The target is bifunctional adenosylcobalamin biosynthesis protein from Roseobacteraceae.

Target sequence: MLPNLSLVLGGAASGKSLWAENHTLNSGLEPVYLATSRIFDDEIKIKINFHKKRRDHRWLNIEADAELQSALSQLQPTQAVLIDCATMWLTNQMMDEKDLQAAQADFLNAIRTCRAPVVVVSNEVGQGIVPDNAMARTFREAQGRLNIALADQADTVVLVTAGLPLVLKGTLA

Starting minibinder sequence: GKIESVTMVWDVRGYTIVIKIIYINDDGIYKDATGILTIYDKDGKVVKEAEKETDRVFDSKNDMMIFIAVNFRQDVHDVLHQ

Here is the predicted structure of the unmutated complex.
Amino acid sequence: MLPNLSLVLGGAASGKSLWAENHTLNSGLEPVYLATSRIFDDEIKIKINFHKKRRDHRWLNIEADAELQSALSQLQPTQAVLIDCATMWLTNQMMDEKDLQAAQADFLNAIRTCRAPVVVVSNEVGQGIVPDNAMARTFREAQGRLNIALADQADTVVLVTAGLPLVLKGTLA
Amino acid sequence: GKIESVTMVWDVRGYTIVIKIIYINDDGIYKDATGILTIYDKDGKVVKEAEKETDRVFDSKNDMMIFIAVNFRQDVHDVLHQ
Repeated sequence: MLPNLSLVLGGAASGKSLWAENHTLNSGLEPVYLATSRIFDDEIKIKINFHKKRRDHRWLNIEADAELQSALSQLQPTQAVLIDCATMWLTNQMMDEKDLQAAQADFLNAIRTCRAPVVVVSNEVGQGIVPDNAMARTFREAQGRLNIALADQADTVVLVTAGLPLVLKGTLA
Repeated sequence: GKIESVTMVWDVRGYTIVIKIIYINDDGIYKDATGILTIYDKDGKVVKEAEKETDRVFDSKNDMMIFIAVNFRQDVHDVLHQ
């Protein structure tokens, strides 16, 4: 049975996303993929959208760039949601010049009140995802704080490296 | 590998921030990424253009997009707070 919150950490080319997908699929619940990226085509359609497309034939895909509460509040206990990823969500908050502490609190609250089990993918700081420059220090610090807060709230925390899970907190069922 | 692109957009402080990434997708391995930043003011005029390449290789589109966006963060900051 999937715990209420699983945090999946990893660096560049770690296999973290594939592992998190399989972790979510193994629940036997209806898998929901929540993309946090702000991908845009020729038309301006940057909103929370429920696209009834499958990632493959098994997933319900939704996009929630800045309004995670609205997307998560509509989920049911019969579903399991994979948020891919907290690092992209944080990138959006910084680009929007949001108060990162307030945004983090809202993110954690949205997860806490979600009726479905949640799996969150996030980047492990120092694993080669973030450029090495002055603004990157601020980002790395915010990512570190977010990961600590997520890990504190999570029932299970896994670090994925070379495609292999290392359980940092909780147990794998 | 196929040449592909992805575009990200943010609206902040009356500016529209557009980052287009052109890259090679070699069977799920993303490489040779070029990030192209364009910032528009509220009237639709371009007030900033920048281009940055990376030799990094990514196994996910998200990781590539994060890297490129963070790499432009200072350029964006400088425009928004000039």

All structures and binding outcomes described here are computed, and none has been measured.

## Mutant 1: positions 56, 65, 73

Changing the binder's arginine 56 to proline, methionine 65 to histidine and arginine 73 to asparagine is predicted to diminish binding greatly. In the parent, loop residue Arg56 hydrogen-bonds to the target's Gly128 backbone. On the binder's helix, Met65 rests against target Ile39 and Met88, and Arg73 forms a salt bridge with target Glu97. The mutant cannot be placed reliably, so the damaging change is unknown. The starting design remains the parent.

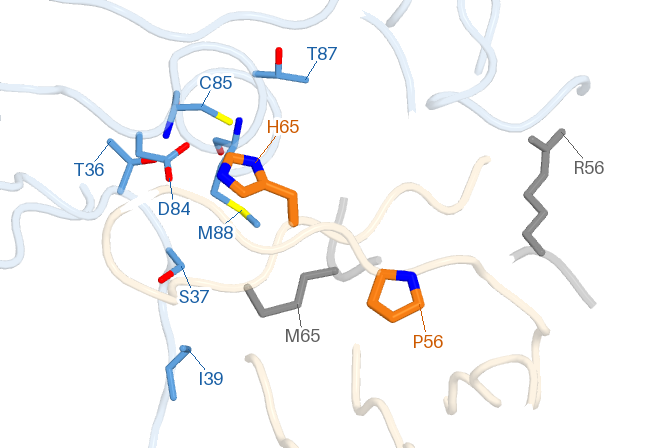
Methionine 65 to histidine and arginine 56 to proline, overlaid on the parent's pose, with old side chains gray, new ones orange and target residues, including Ile39 and Met88, blue. Dashes in these pictures mark polar contacts in a single prediction; the text counts only contacts that most of the models share.

## Mutant 2: positions 59, 81

With aspartate 59 to threonine and histidine 81 to glutamate, the modelled interaction gets weaker. In the binder's loop, Thr59 preserves the hydrogen bond to the target's Ala13 backbone. The likelier cost lies on the helix, where His81 donates or accepts a hydrogen bond with target Glu97, whereas Glu81 confronts it with a like charge.

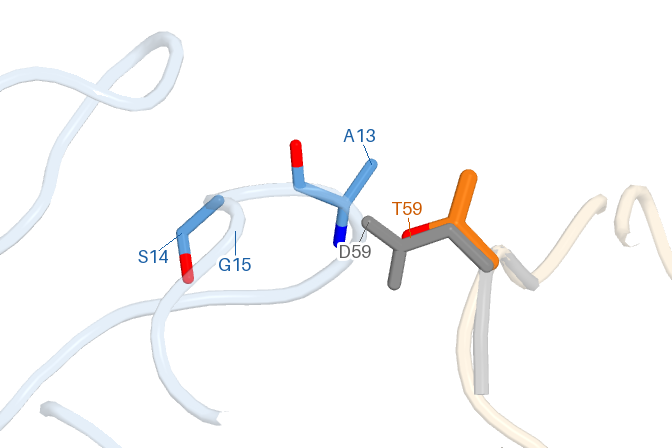
Aspartate 59 to threonine, beside target Ala13, Ser14 and Gly15.

## Mutant 3: positions 63, 66

Combining aspartate 63 to alanine with isoleucine 66 to leucine is computed to be highly unfavorable. On the parent's helix, Asp63 forms a salt bridge with target Lys16, and Ile66 lies against target Thr87 and Met88. Alanine cannot supply that charge, a plausible cause, although no dependable bound structure emerges.

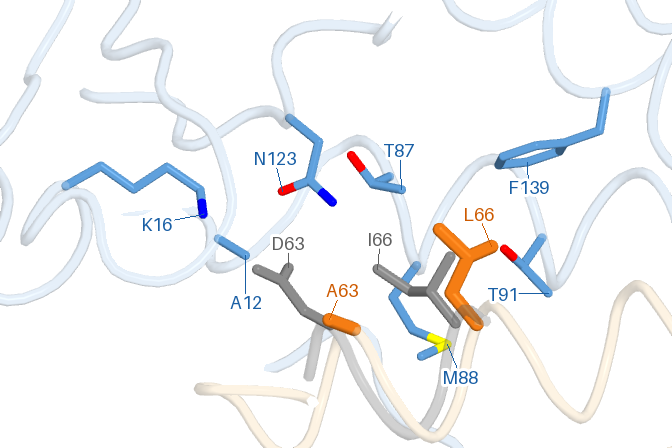
Isoleucine 66 to leucine and aspartate 63 to alanine, near target Lys16, Thr87 and Met88.

## Mutant 4: positions 63, 74

The predicted effect of aspartate 63 to tyrosine and glutamine 74 to alanine is strongly negative. Tyr63 trades the salt bridge for contact with target Ala12 and Asn123, while the short Ala74 hardly reaches target Met135. The binder's Asn62 also loses its hydrogen bonding to target Asp84, suggesting a wider disturbance of the helix.

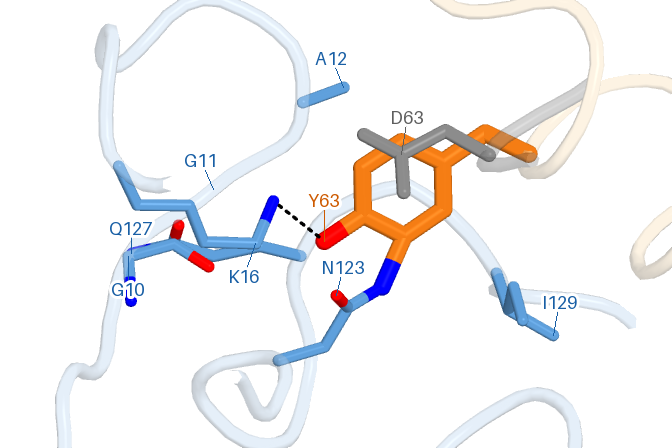
Aspartate 63 to tyrosine, among target Ala12, Lys16 and Asn123.

## Mutant 5: positions 10, 59, 81

A mutant carrying tryptophan 10 to alanine, aspartate 59 to tryptophan and histidine 81 to lysine is expected to be a much weaker binder. On the parent's first strand, Trp10 touches target Arg38 and Met95 and hydrogen-bonds to target Asn92. Removing its ring probably matters, but without a trustworthy pose the changes cannot be separated.

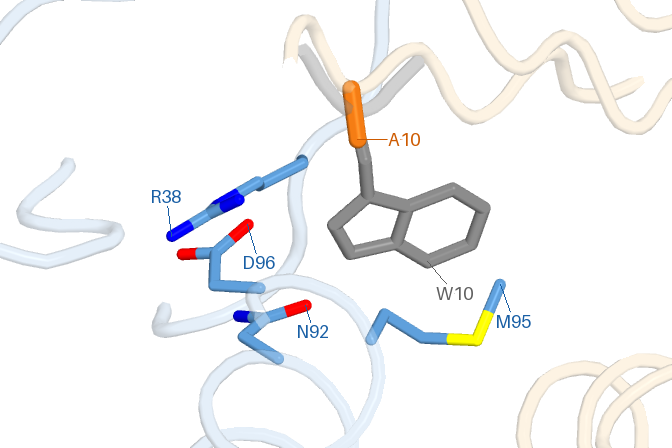
Tryptophan 10 to alanine, overlaid on the parent's pose near target Arg38, Asn92 and Met95.

## Mutant 6: positions 7, 73

Threonine 7 to lysine with arginine 73 to proline is computed to be unfavorable. Binder position 7 pairs with target Phe40 through the backbone, a bond that survives the new side chain. Pro73 still meets target Met135 but gives up the bonds to Glu97 and the Met94 backbone, and it may strain the binder's helix.

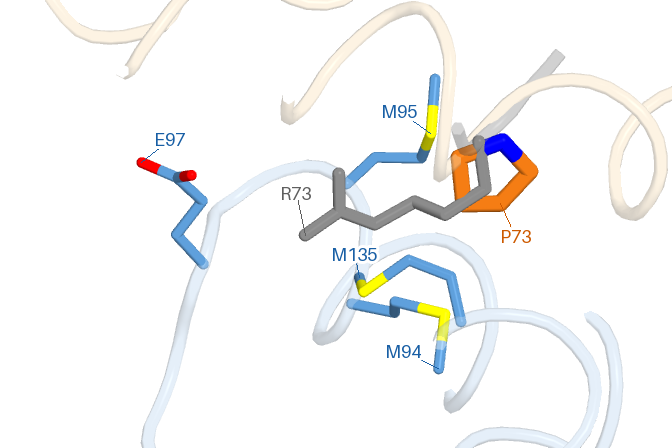
Arginine 73 to proline, facing target Met94, Glu97 and Met135.

## Mutant 7: positions 10, 59, 73

After tryptophan 10 to arginine, aspartate 59 to tyrosine and arginine 73 to valine, the modelled interaction gets far weaker. Arg10 gains salt bridges with target Asp65 and Asp96. However, Tyr59 loses the hydrogen bond to target Ala13, and Val73 loses the links to target Met94 and Glu97. The new charge pairs apparently cannot offset the losses.

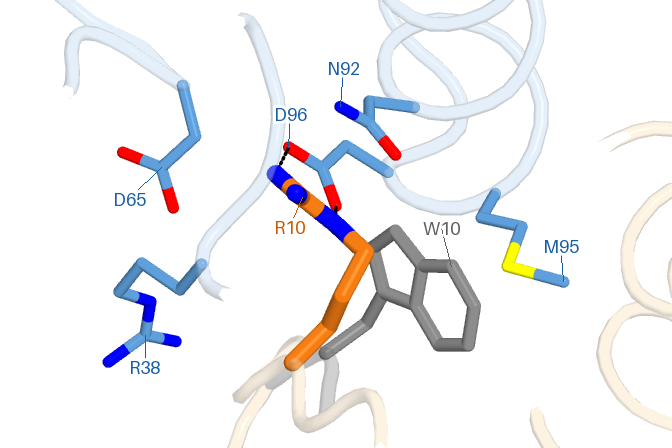
Tryptophan 10 to arginine, with target Asp65, Asn92 and Asp96.

## Mutant 8: positions 63, 73, 81

Together, aspartate 63 to leucine, arginine 73 to tryptophan and histidine 81 to glutamine are predicted to diminish binding sharply. Trp73 spreads across target Met94, Met95 and Met135, but neither it nor Gln81 engages target Glu97, and Leu63 cannot pair with target Lys16. The lost polar interactions seem to outweigh the added hydrophobic contact.

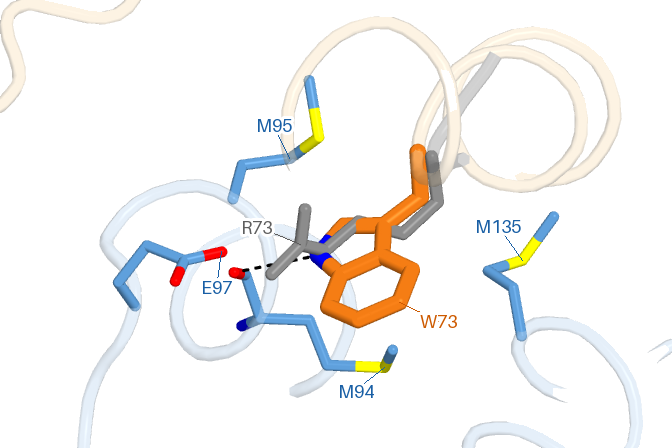
Arginine 73 to tryptophan, against target Met94, Met95 and Met135.

## Mutant 9: positions 59, 66

For aspartate 59 to tyrosine and isoleucine 66 to methionine, the predicted effect is negative. Flexible Met66 leaves target Met88 and reaches Ile129, Val130 and Phe139. Tyr59 again lacks the hydrogen bond to target Ala13, and the unchanged Asp63 loses its bridge to target Lys16, which may account for the decline.

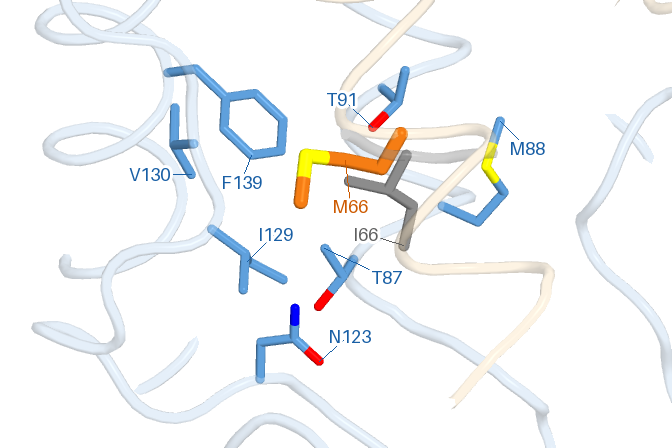
Isoleucine 66 to methionine, among target Met88, Ile129, Val130 and Phe139.

## Mutant 10: positions 59, 80

Aspartate 59 to lysine plus leucine 80 to arginine is computed to be very unfavorable. In the parent, these loop and helix positions touch target Ala13 and Glu97, respectively. Reversing the loop's charge near target Lys16 could cause repulsion, but the mutant's placement is too uncertain to tell.

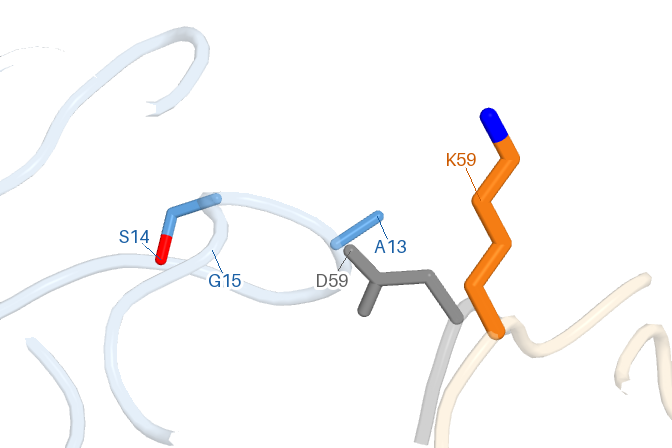
Aspartate 59 to lysine, beside target Ala13, Ser14 and Gly15.

## Mutant 11: positions 25, 60

Changing asparagine 25 to phenylalanine and serine 60 to aspartate is predicted to boost binding. Position 25, on the binder's second strand, makes no lasting target contact with either side chain. In the loop, Asp60 accepts a hydrogen bond from target Ser17 that Ser60 lacks. This could explain the gain, though neither change is tested alone. Both carry forward in the new parent.

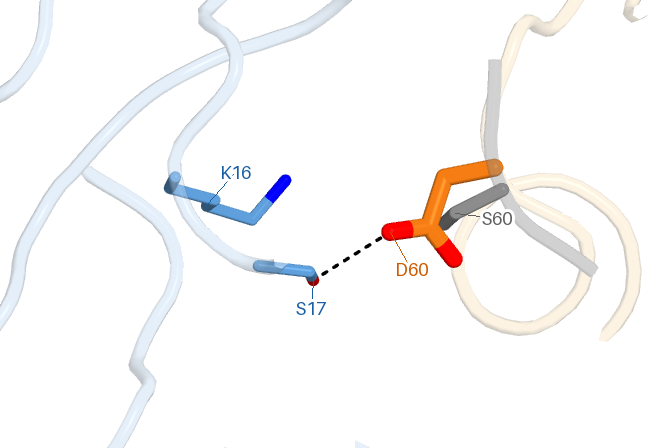
Serine 60 to aspartate, next to target Lys16 and Ser17.

## Mutant 12: positions 2, 73, 80

With lysine 2 to glutamate, arginine 73 to leucine and leucine 80 to isoleucine, the modelled interaction gets stronger. Glu2 has no stable target partner, and Ile80 keeps the contact with target Glu97. Leu73 gives up arginine's polar bonds and settles against target Met94, Met95 and Phe139.

Nearby, the binder's Gln74 gains hydrogen bonds to the target backbone at Ala134 and Met135, and its Val76 meets target Met95. A closer hydrophobic fit may repay the loss of the salt bridges from Arg73 and Arg13 to target Glu97. This mutant becomes the parent, with all three changes.

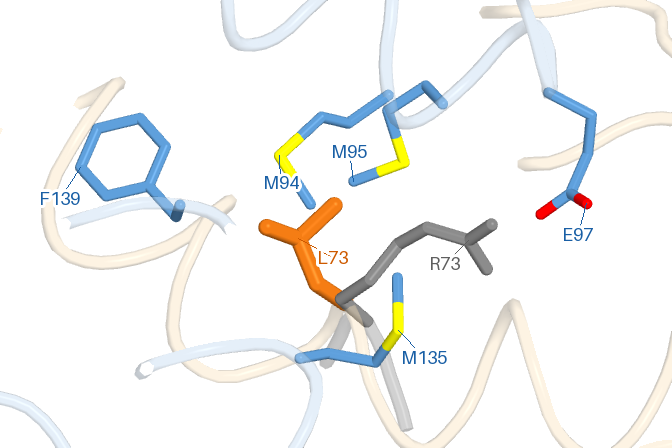
Arginine 73 to leucine, among target Met94, Met95 and Phe139.

## Mutant 13: positions 8, 11, 13

The predicted effect of methionine 8 to alanine, aspartate 11 to glutamate and arginine 13 to histidine is roughly neutral. Strand positions 8 and 11 only graze the target before and after, and His13 retains the loop's contact with target Glu97, which may explain the tolerance. The parent is kept.

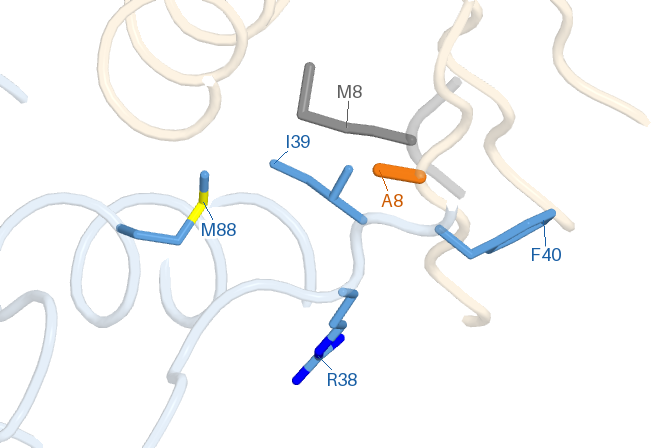
Methionine 8 to alanine, near target Arg38, Ile39, Phe40 and Met88.

## Mutant 14: positions 71, 73

Carrying asparagine 71 to serine and leucine 73 to tyrosine, this mutant is expected to be a weaker binder. Ser71 still touches target Pro131, but Tyr73 exchanges target Met95 and Phe139 for Met135, and the binder's Gln74 loses its bonds to the target backbone. The larger ring may prevent the helix from seating closely.

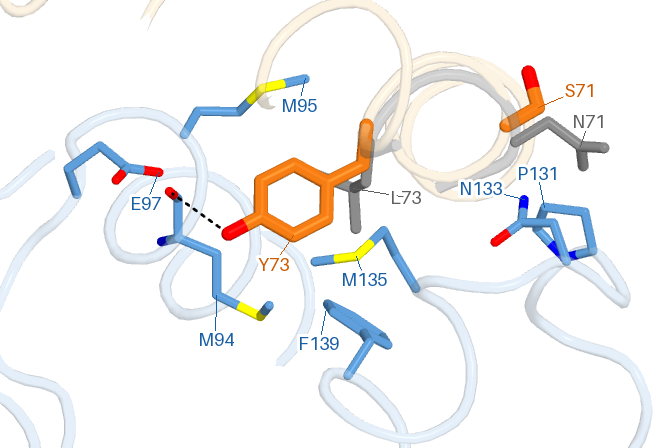
Leucine 73 to tyrosine and asparagine 71 to serine, with target Met94, Pro131 and Met135.

## Mutant 15: positions 10, 45

Tryptophan 10 to tyrosine and lysine 45 to asparagine leave the modelled interaction about the same. Like tryptophan, Tyr10 offers a ring to target Arg38 and Met95 and a hydrogen bond to target Asn92. The binder's loop position 45 makes no persistent contact in either form. Neither change is adopted.

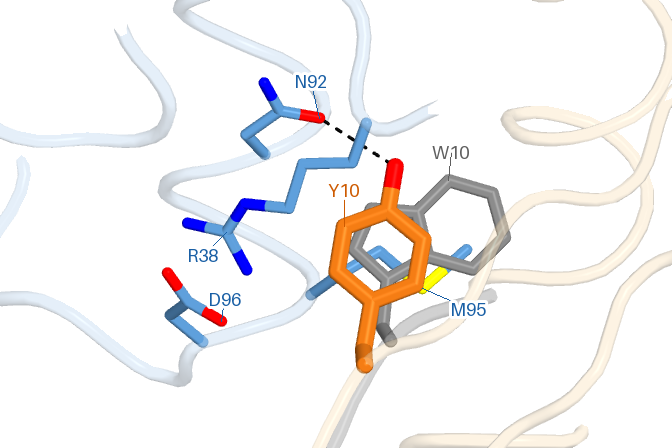
Tryptophan 10 to tyrosine, beside target Arg38, Asn92 and Met95.

## Mutant 16: positions 63, 69

Aspartate 63 to isoleucine with alanine 69 to lysine is predicted to diminish binding. Lys69 extends from the helix to hydrogen-bond with target Thr91 and Asn92. That seems too little compensation, since Ile63 forfeits the bridge to target Lys16 and the binder's Asp59 releases target Ala13.

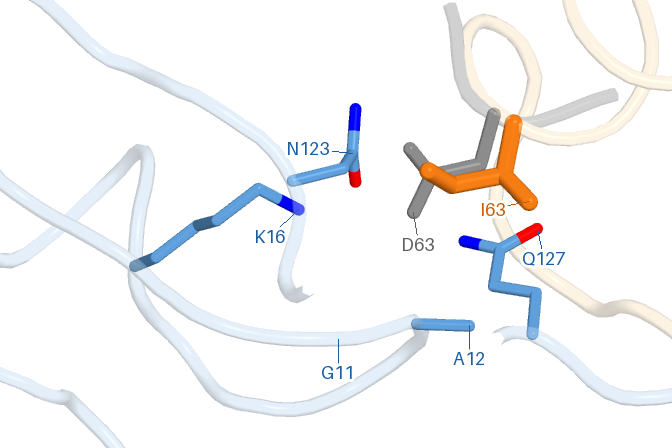
Aspartate 63 to isoleucine, near target Ala12 and Lys16.

## What the predictions favor

The best design is mutant 12, which is expected to be a much stronger binder than the start. It carries Glu2, Phe25, Asp60, Leu73 and Ile80.

Final sequence: GEIESVTMVWDVRGYTIVIKIIYIFDDGIYKDATGILTIYDKDGKVVKEAEKETDRVFDDKNDMMIFIAVNFLQDVHDVIHQ

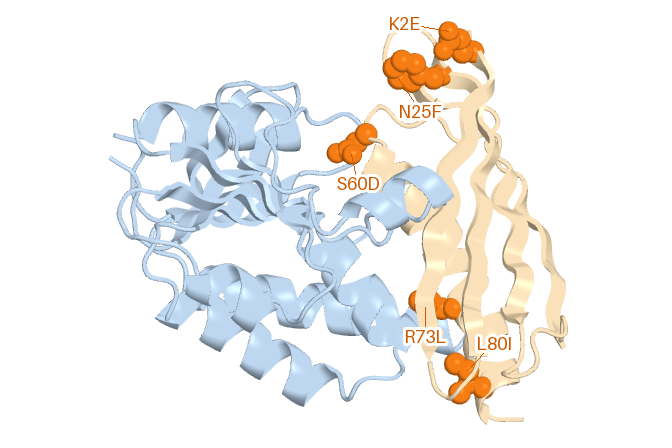
The final complex, with the target pale blue, the binder pale orange and side chains that differ from the start as orange spheres.

The predictions favor a binder strand that pairs with the target backbone at Arg38 and Phe40, with a hydrogen-bonding aromatic residue at binder position 10. They also favor compact acidic or polar side chains at binder positions 59, 60, 62 and 63, facing target Ala13, Ser17, Asp84 and Lys16, respectively. Along the binder's helix, hydrophobic Met65, Ile66, Phe67, Val70 and Leu73 cover a methionine-rich surface, while Gln74 and His81 add hydrogen bonds.

The changes to avoid are replacing Asp59 or Asp63, placing an acid at binder position 81 beside target Glu97, and putting proline or a bulky ring at binder position 73. Because every mutant combines changes, these preferences for individual positions remain inferences.